# Changing an antibody Fv against the uS3 KH domain

The target is the KH type-2 domain of small ribosomal subunit protein uS3 from Synechococcus sp.

Target sequence: IRKFIHKKYGSAGISDVLIARKADQLEVELKTARPGVLVGRQGSGIEELRSGIQKTIGDSSRQVRINVVEVE

Starting heavy (HC) and light (LC) variable domains, each numbered sequentially: VH: QVQLVQSGAEVKKPGSSVKVSCKASGGTIRSDRAHWVRQAPGQGLEWMGGIVPYRGNADYNQRFKGRVTITADESTSTAYMELSSLRSEDTAVYYCARTLLTLTTLHLDFYWGQGTLVTVSS VL: DIVMTQTPLSLSVTPGQPASISCRSSQSLFEENAAIDLHWYLQKPGQSPQLLIYFLSYRYSGVPDRFSGSGSGTDFTLKISRVEAEDVGVYYCMQSYERPRTFGQGTKLEIK

All structures and binding effects here are computed, not measured.

## LC Ala35 to Val

In CDR-L1, LC Ala35 sits against target Gly36 and Val39 and shares a backbone hydrogen bond with Gly36. With Val, computed binding goes down, and the starting design remains the reference. The complex cannot be modelled reliably, but a branched side chain may be too bulky this close to the target helix.

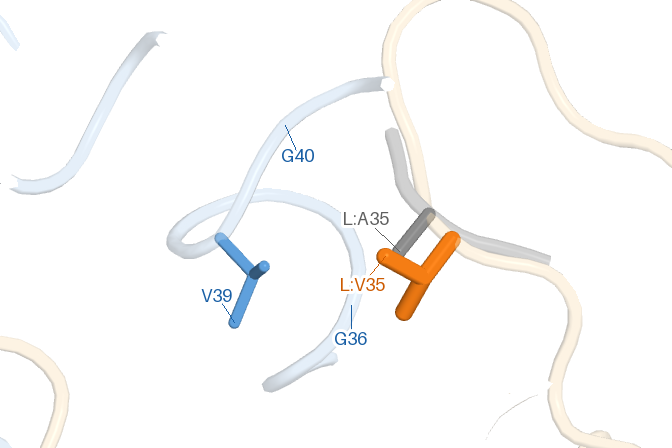
LC Ala35 (gray) to Val (orange), with target Gly36, Val39 and Gly40 in blue. Each close-up shows one of several predicted models, with close polar atoms joined by dashes; the description keeps to bonds found in a majority of the models.

## HC Thr105 to Pro

HC Thr105 lies in CDR-H3 and has no consistent contact with the target. Computed binding goes up, and this candidate becomes the reference.

Pro makes no lasting contact either, but neighboring HC Thr104 gains a hydrogen bond to the backbone of target Val64. HC Thr102 loses its bond to target Asn67, and HC Leu103 leaves target Leu38 and Val39. Proline restricts the backbone, so it may favor a useful loop shape.

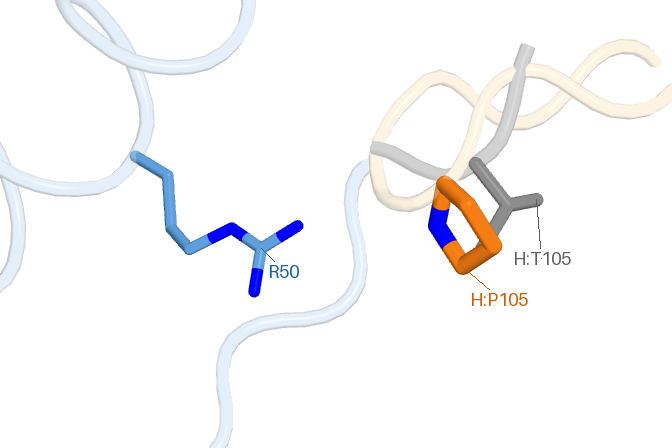
HC Thr105 to Pro, shown with target Arg50.

## HC Arg55 to Lys, HC Asn57 to Arg and LC Phe55 to Lys

In CDR-H2, HC Arg55 forms a salt bridge with target Asp16 while lying against the like-charged Lys31, and HC Asn57 grazes target Glu72. LC Phe55, in CDR-L2, covers target Gly36 and Val39.

Together the changes send computed binding sharply down, and no dependable structure emerges. A charge placed against nonpolar target Val39 is one plausible cause, though no change is tested alone.

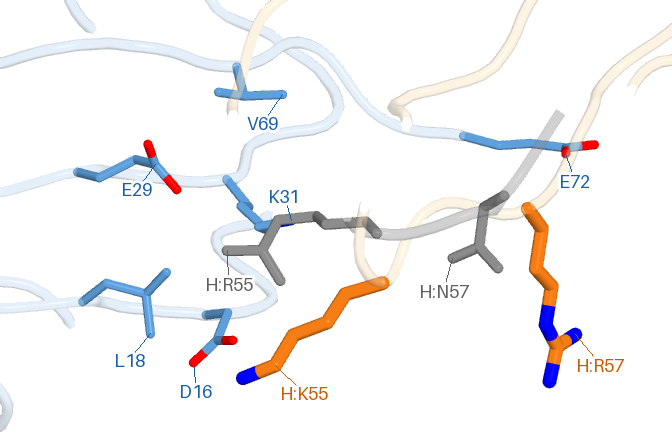
HC Arg55 to Lys and HC Asn57 to Arg, with target Asp16, Lys31 and Glu72.

## HC Leu103 to His

HC Leu103, in CDR-H3, nestles among target Ile46, Ile66 and Val68, and its backbone hydrogen-bonds to that of Ile66. Computed binding drops steeply with His. The new contacts are uncertain, but a polar ring probably suits this hydrophobic patch poorly.

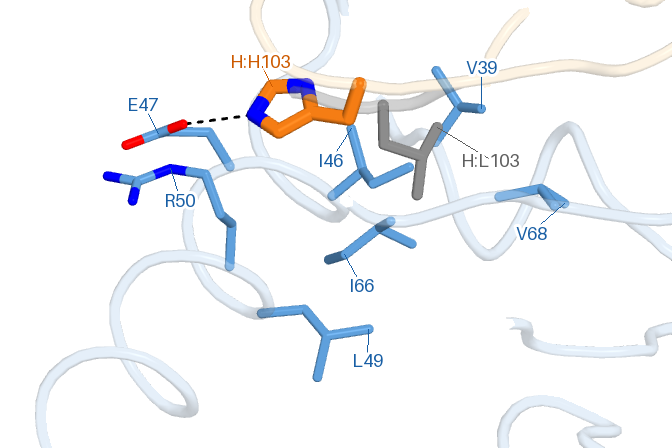
HC Leu103 to His, with target Ile46, Ile66 and Val68.

## HC Thr102 to Arg

HC Thr102 of CDR-H3 brushes the target strand at Arg65, Ile66 and Asn67. Arg leaves computed binding about level and is not kept. It only skims target Ile66 and Asn67, suggesting that its length and charge find no partner.

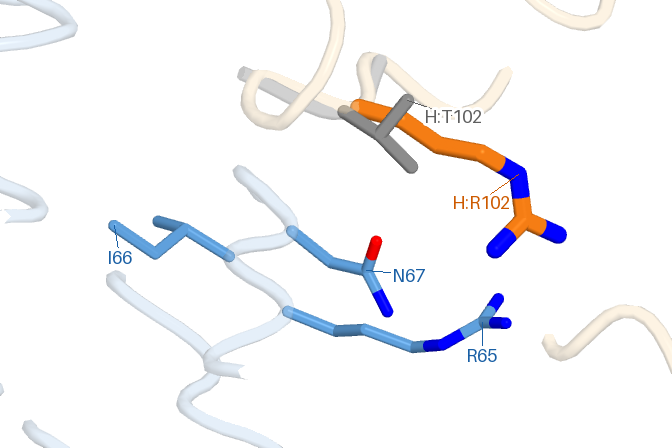
HC Thr102 to Arg, with target Arg65, Ile66 and Asn67.

## HC Ser31 to Asp

In CDR-H1, HC Ser31 hydrogen-bonds to target Glu29. Computed binding falls for this candidate. The hydrogen bond gives way to a close pairing of negative charges, so repulsion is the likely reason.

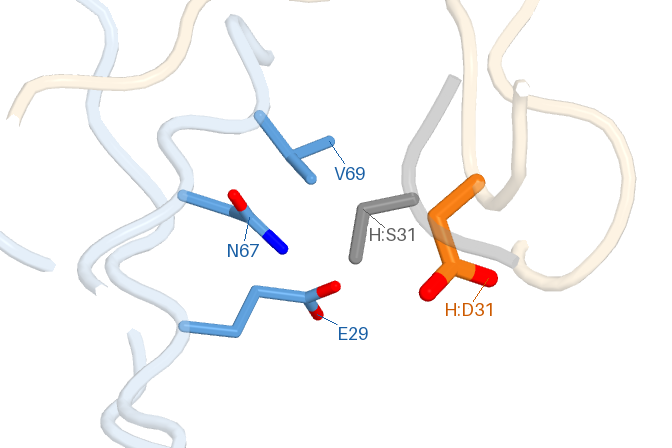
HC Ser31 to Asp, with target Glu29, Asn67 and Val69.

## HC Arg55 to Tyr, HC Leu103 to Val and LC Glu31 to Gly

HC Arg55 contacts target Asp16 and Lys31, HC Leu103 occupies the hydrophobic patch, and LC Glu31 of CDR-L1 forms a salt bridge with target Arg34.

Computed binding goes far down, with no trustworthy model of the complex. Val may be too short for the patch and Gly cannot form the salt bridge, but the effects of the changes cannot be separated.

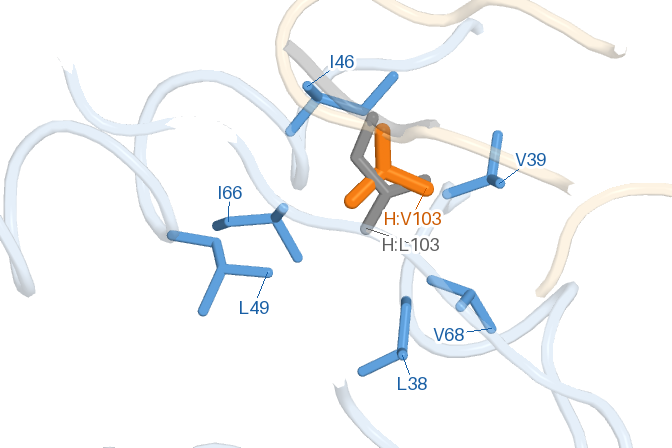
HC Leu103 to Val, with target Ile46, Ile66 and Val68.

## HC Tyr54 to Phe, HC Leu100 to Tyr and HC Pro105 to Gly

HC Tyr54 in CDR-H2 lightly touches target Leu18. In CDR-H3, HC Leu100 grazes target Asn67, while HC Pro105 has no regular partner. The combination takes computed binding down.

HC Tyr100 rests on target Asn67 and hydrogen-bonds to it, while the new Phe and Gly make no stable contact. The bond from HC Thr104 to target Val64, which arrived with Pro, disappears. A more flexible loop may cost more than the added contacts repay.

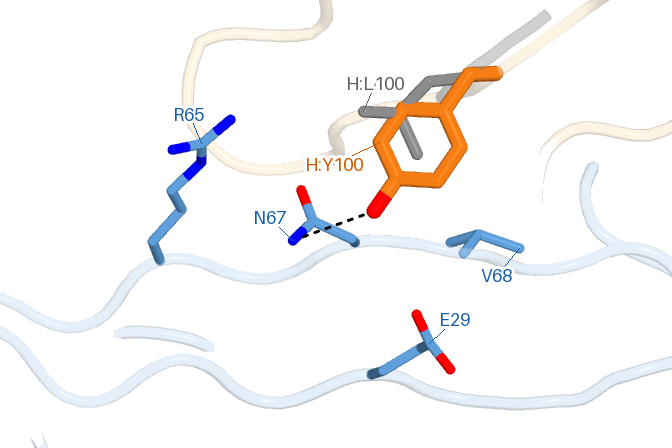
HC Leu100 to Tyr, with target Glu29, Arg65, Asn67 and Val68.

## LC Asn33 to Val

LC Asn33, in CDR-L1, makes glancing contact with target Val37, Gly40 and Arg41. Val lowers computed binding. The same light contacts persist, and scattered shifts in HC contacts offer no clear explanation.

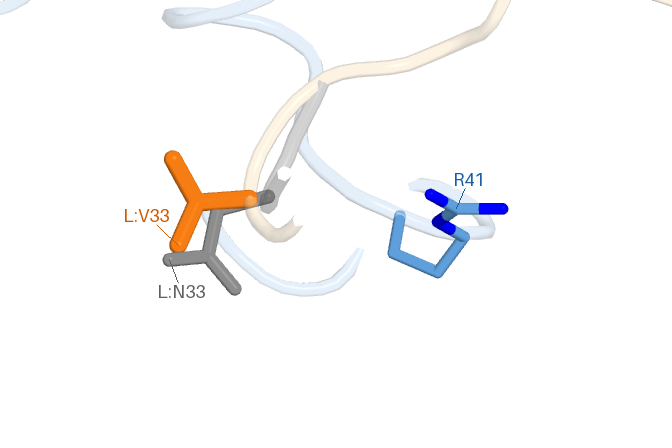
LC Asn33 to Val, with target Arg41.

## HC Arg55 to Tyr, HC Thr102 to Ser and HC His107 to Arg

HC Arg55 still pairs with target Asp16 beside the positive Lys31, and HC Thr102 skims target Arg65 through Asn67. HC His107, in CDR-H3, has no persistent contact. Computed binding rises, and all three changes pass into the new reference.

HC Tyr55 hydrogen-bonds to target Glu29 and lies against Glu29, Lys31 and Val69. HC Ser102 bonds to target Asn67, while HC Arg107 finds no steady partner. Relieving repulsion from target Lys31 plausibly helps, although no change is isolated. If so, the accompanying changes outweigh that benefit in the earlier HC Tyr55 candidate.

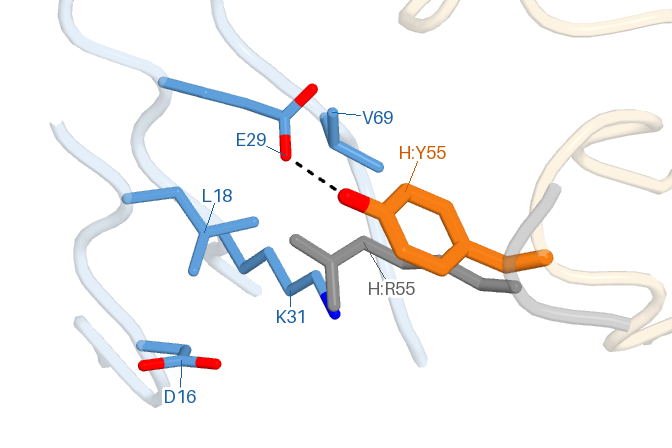
HC Arg55 to Tyr, with target Asp16, Glu29, Lys31 and Val69.

## HC Ile29 to Ser

HC Ile29 of CDR-H1 only just reaches target Asn67. With Ser, computed binding goes up, making this candidate the reference. Ser's own contact is equally faint, but nearby HC Ser31 now settles against target Asn67. The smaller residue may let the loop sit more snugly.

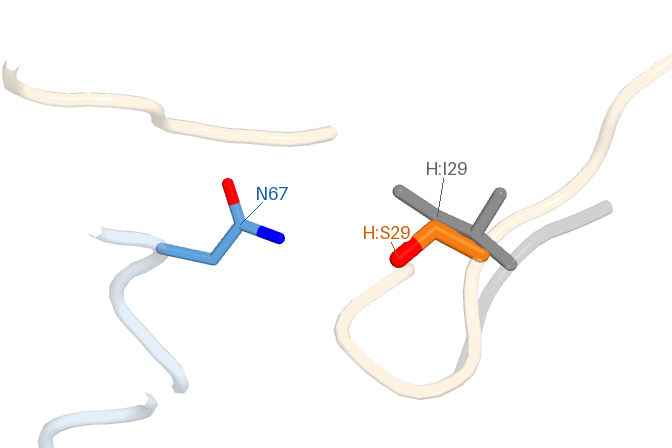
HC Ile29 to Ser, with target Asn67.

## LC Tyr97 to Asp

In CDR-L3, LC Tyr97 leans on target Arg34. Computed binding is essentially unchanged, so the reference keeps Tyr. Asp forms a salt bridge with target Arg34, but LC Glu31 and LC Asp37 lose theirs. The acidic residues appear to compete for the same partner.

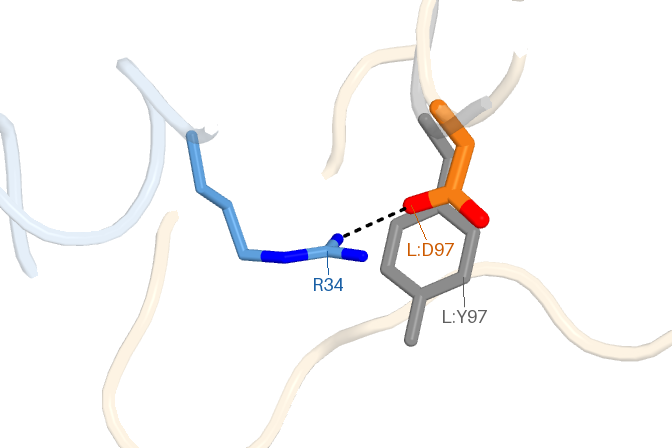
LC Tyr97 to Asp, with target Arg34.

## HC Ser29 to Arg, HC Leu101 to Ile and LC Tyr97 to Gln

HC Ser29 grazes target Asn67, and LC Tyr97 rests on target Arg34. HC Leu101, in CDR-H3, lies against target Val68 and shares a backbone hydrogen bond with it. This set brings computed binding down.

Ile keeps those contacts and adds target Pro35, but Arg has no stable partner and Gln scarcely reaches target Arg34. HC Ser31 also loses its packing against target Asn67. These losses may outweigh the gains, though no single change can be blamed.

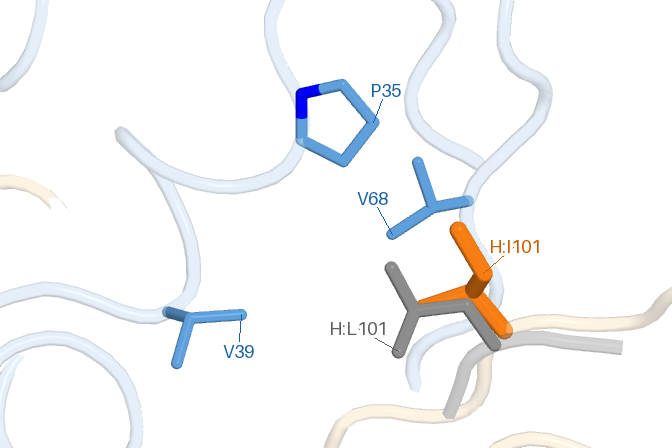
HC Leu101 to Ile, with target Pro35, Val39 and Val68.

## HC Leu103 to Ile

HC Leu103 contacts target Ile46, Ile66 and Val68. Computed binding declines with its isomer. Ile keeps these partners and the backbone bond, yet HC Leu106 leaves target Ile46, and LC Tyr58 loses its hydrogen bonds to the backbone of target Gln42 and Gly43. Branching closer to the backbone may disturb the surrounding fit.

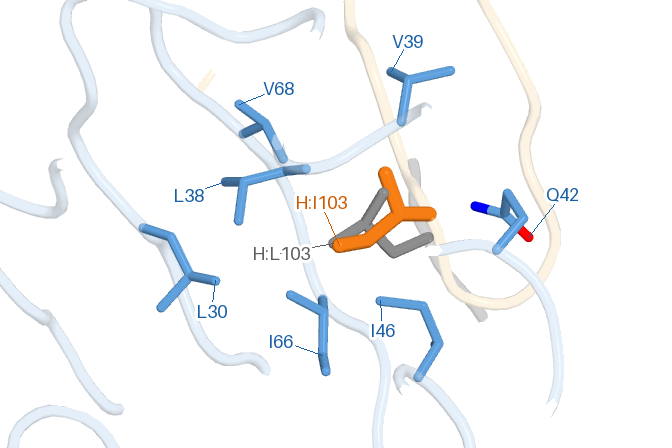
HC Leu103 to Ile, with target Gln42, Ile46, Ile66 and Val68.

## HC Ser102 to Thr, LC Phe30 to Leu and LC Tyr97 to Phe

HC Ser102 bonds to target Asn67, LC Phe30 of CDR-L1 lies against target Arg41, and LC Tyr97 meets target Arg34. Computed binding holds roughly steady, and the reference stands.

Thr loses the hydrogen bond and Leu only brushes target Arg41. LC Phe97 stays against target Arg34 and adds a backbone hydrogen bond to it. The effects may be small or may cancel.

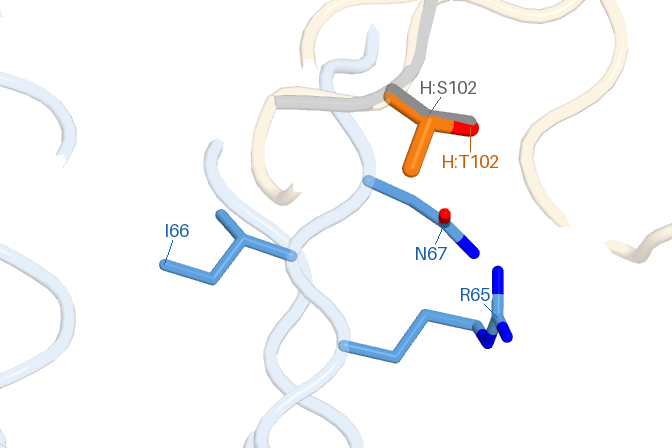
HC Ser102 to Thr, with target Arg65, Ile66 and Asn67.

## The final design and what the predictions favor

The best candidate is the one that introduces HC Ile29 to Ser. It also carries HC Arg55 to Tyr, HC Thr102 to Ser, HC Thr105 to Pro and HC His107 to Arg. Its computed binding is far above that of the start, and its interface is modelled with moderate confidence.

Final sequence: VH: QVQLVQSGAEVKKPGSSVKVSCKASGGTSRSDRAHWVRQAPGQGLEWMGGIVPYYGNADYNQRFKGRVTITADESTSTAYMELSSLRSEDTAVYYCARTLLSLTPLRLDFYWGQGTLVTVSS VL: DIVMTQTPLSLSVTPGQPASISCRSSQSLFEENAAIDLHWYLQKPGQSPQLLIYFLSYRYSGVPDRFSGSGSGTDFTLKISRVEAEDVGVYYCMQSYERPRTFGQGTKLEIK

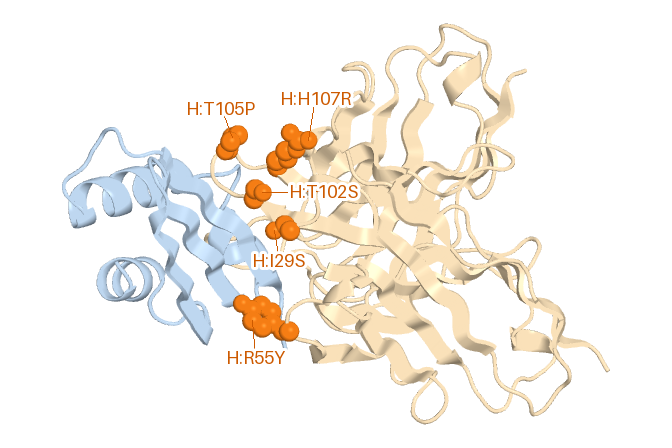
The final complex, with the target pale blue, the binder pale orange and side chains that differ from the start as orange spheres.

The predictions favor a CDR-H3 that hydrogen-bonds along the backbone of target Val64, Ile66 and Val68 through HC Leu101, Leu103 and Thr104, while HC Leu103 and Leu106 cover the hydrophobic surface around target Ile46. Shape matters here: HC position 103 prefers Leu to both His and Ile. Pro is favored at HC position 105, whereas HC position 102 appears tolerant.

Near target Glu29, Lys31 and Asn67, the best model uses neutral hydroxyl-bearing residues: Ser at HC positions 29 and 31 and, less certainly, Tyr at HC position 55. Elsewhere it matches charges, with LC Glu31 and Asp37 facing target Arg34, and LC Arg99 and Arg101 facing target Glu70. A small LC Ala35 and a nonpolar LC Phe55 meet the helix at target Val39.

The predictions argue against a negative charge beside target Glu29, a polar ring in the hydrophobic patch, and Val at LC position 33 or 35. Another acidic residue near target Arg34, which already has partners, brings no computed gain.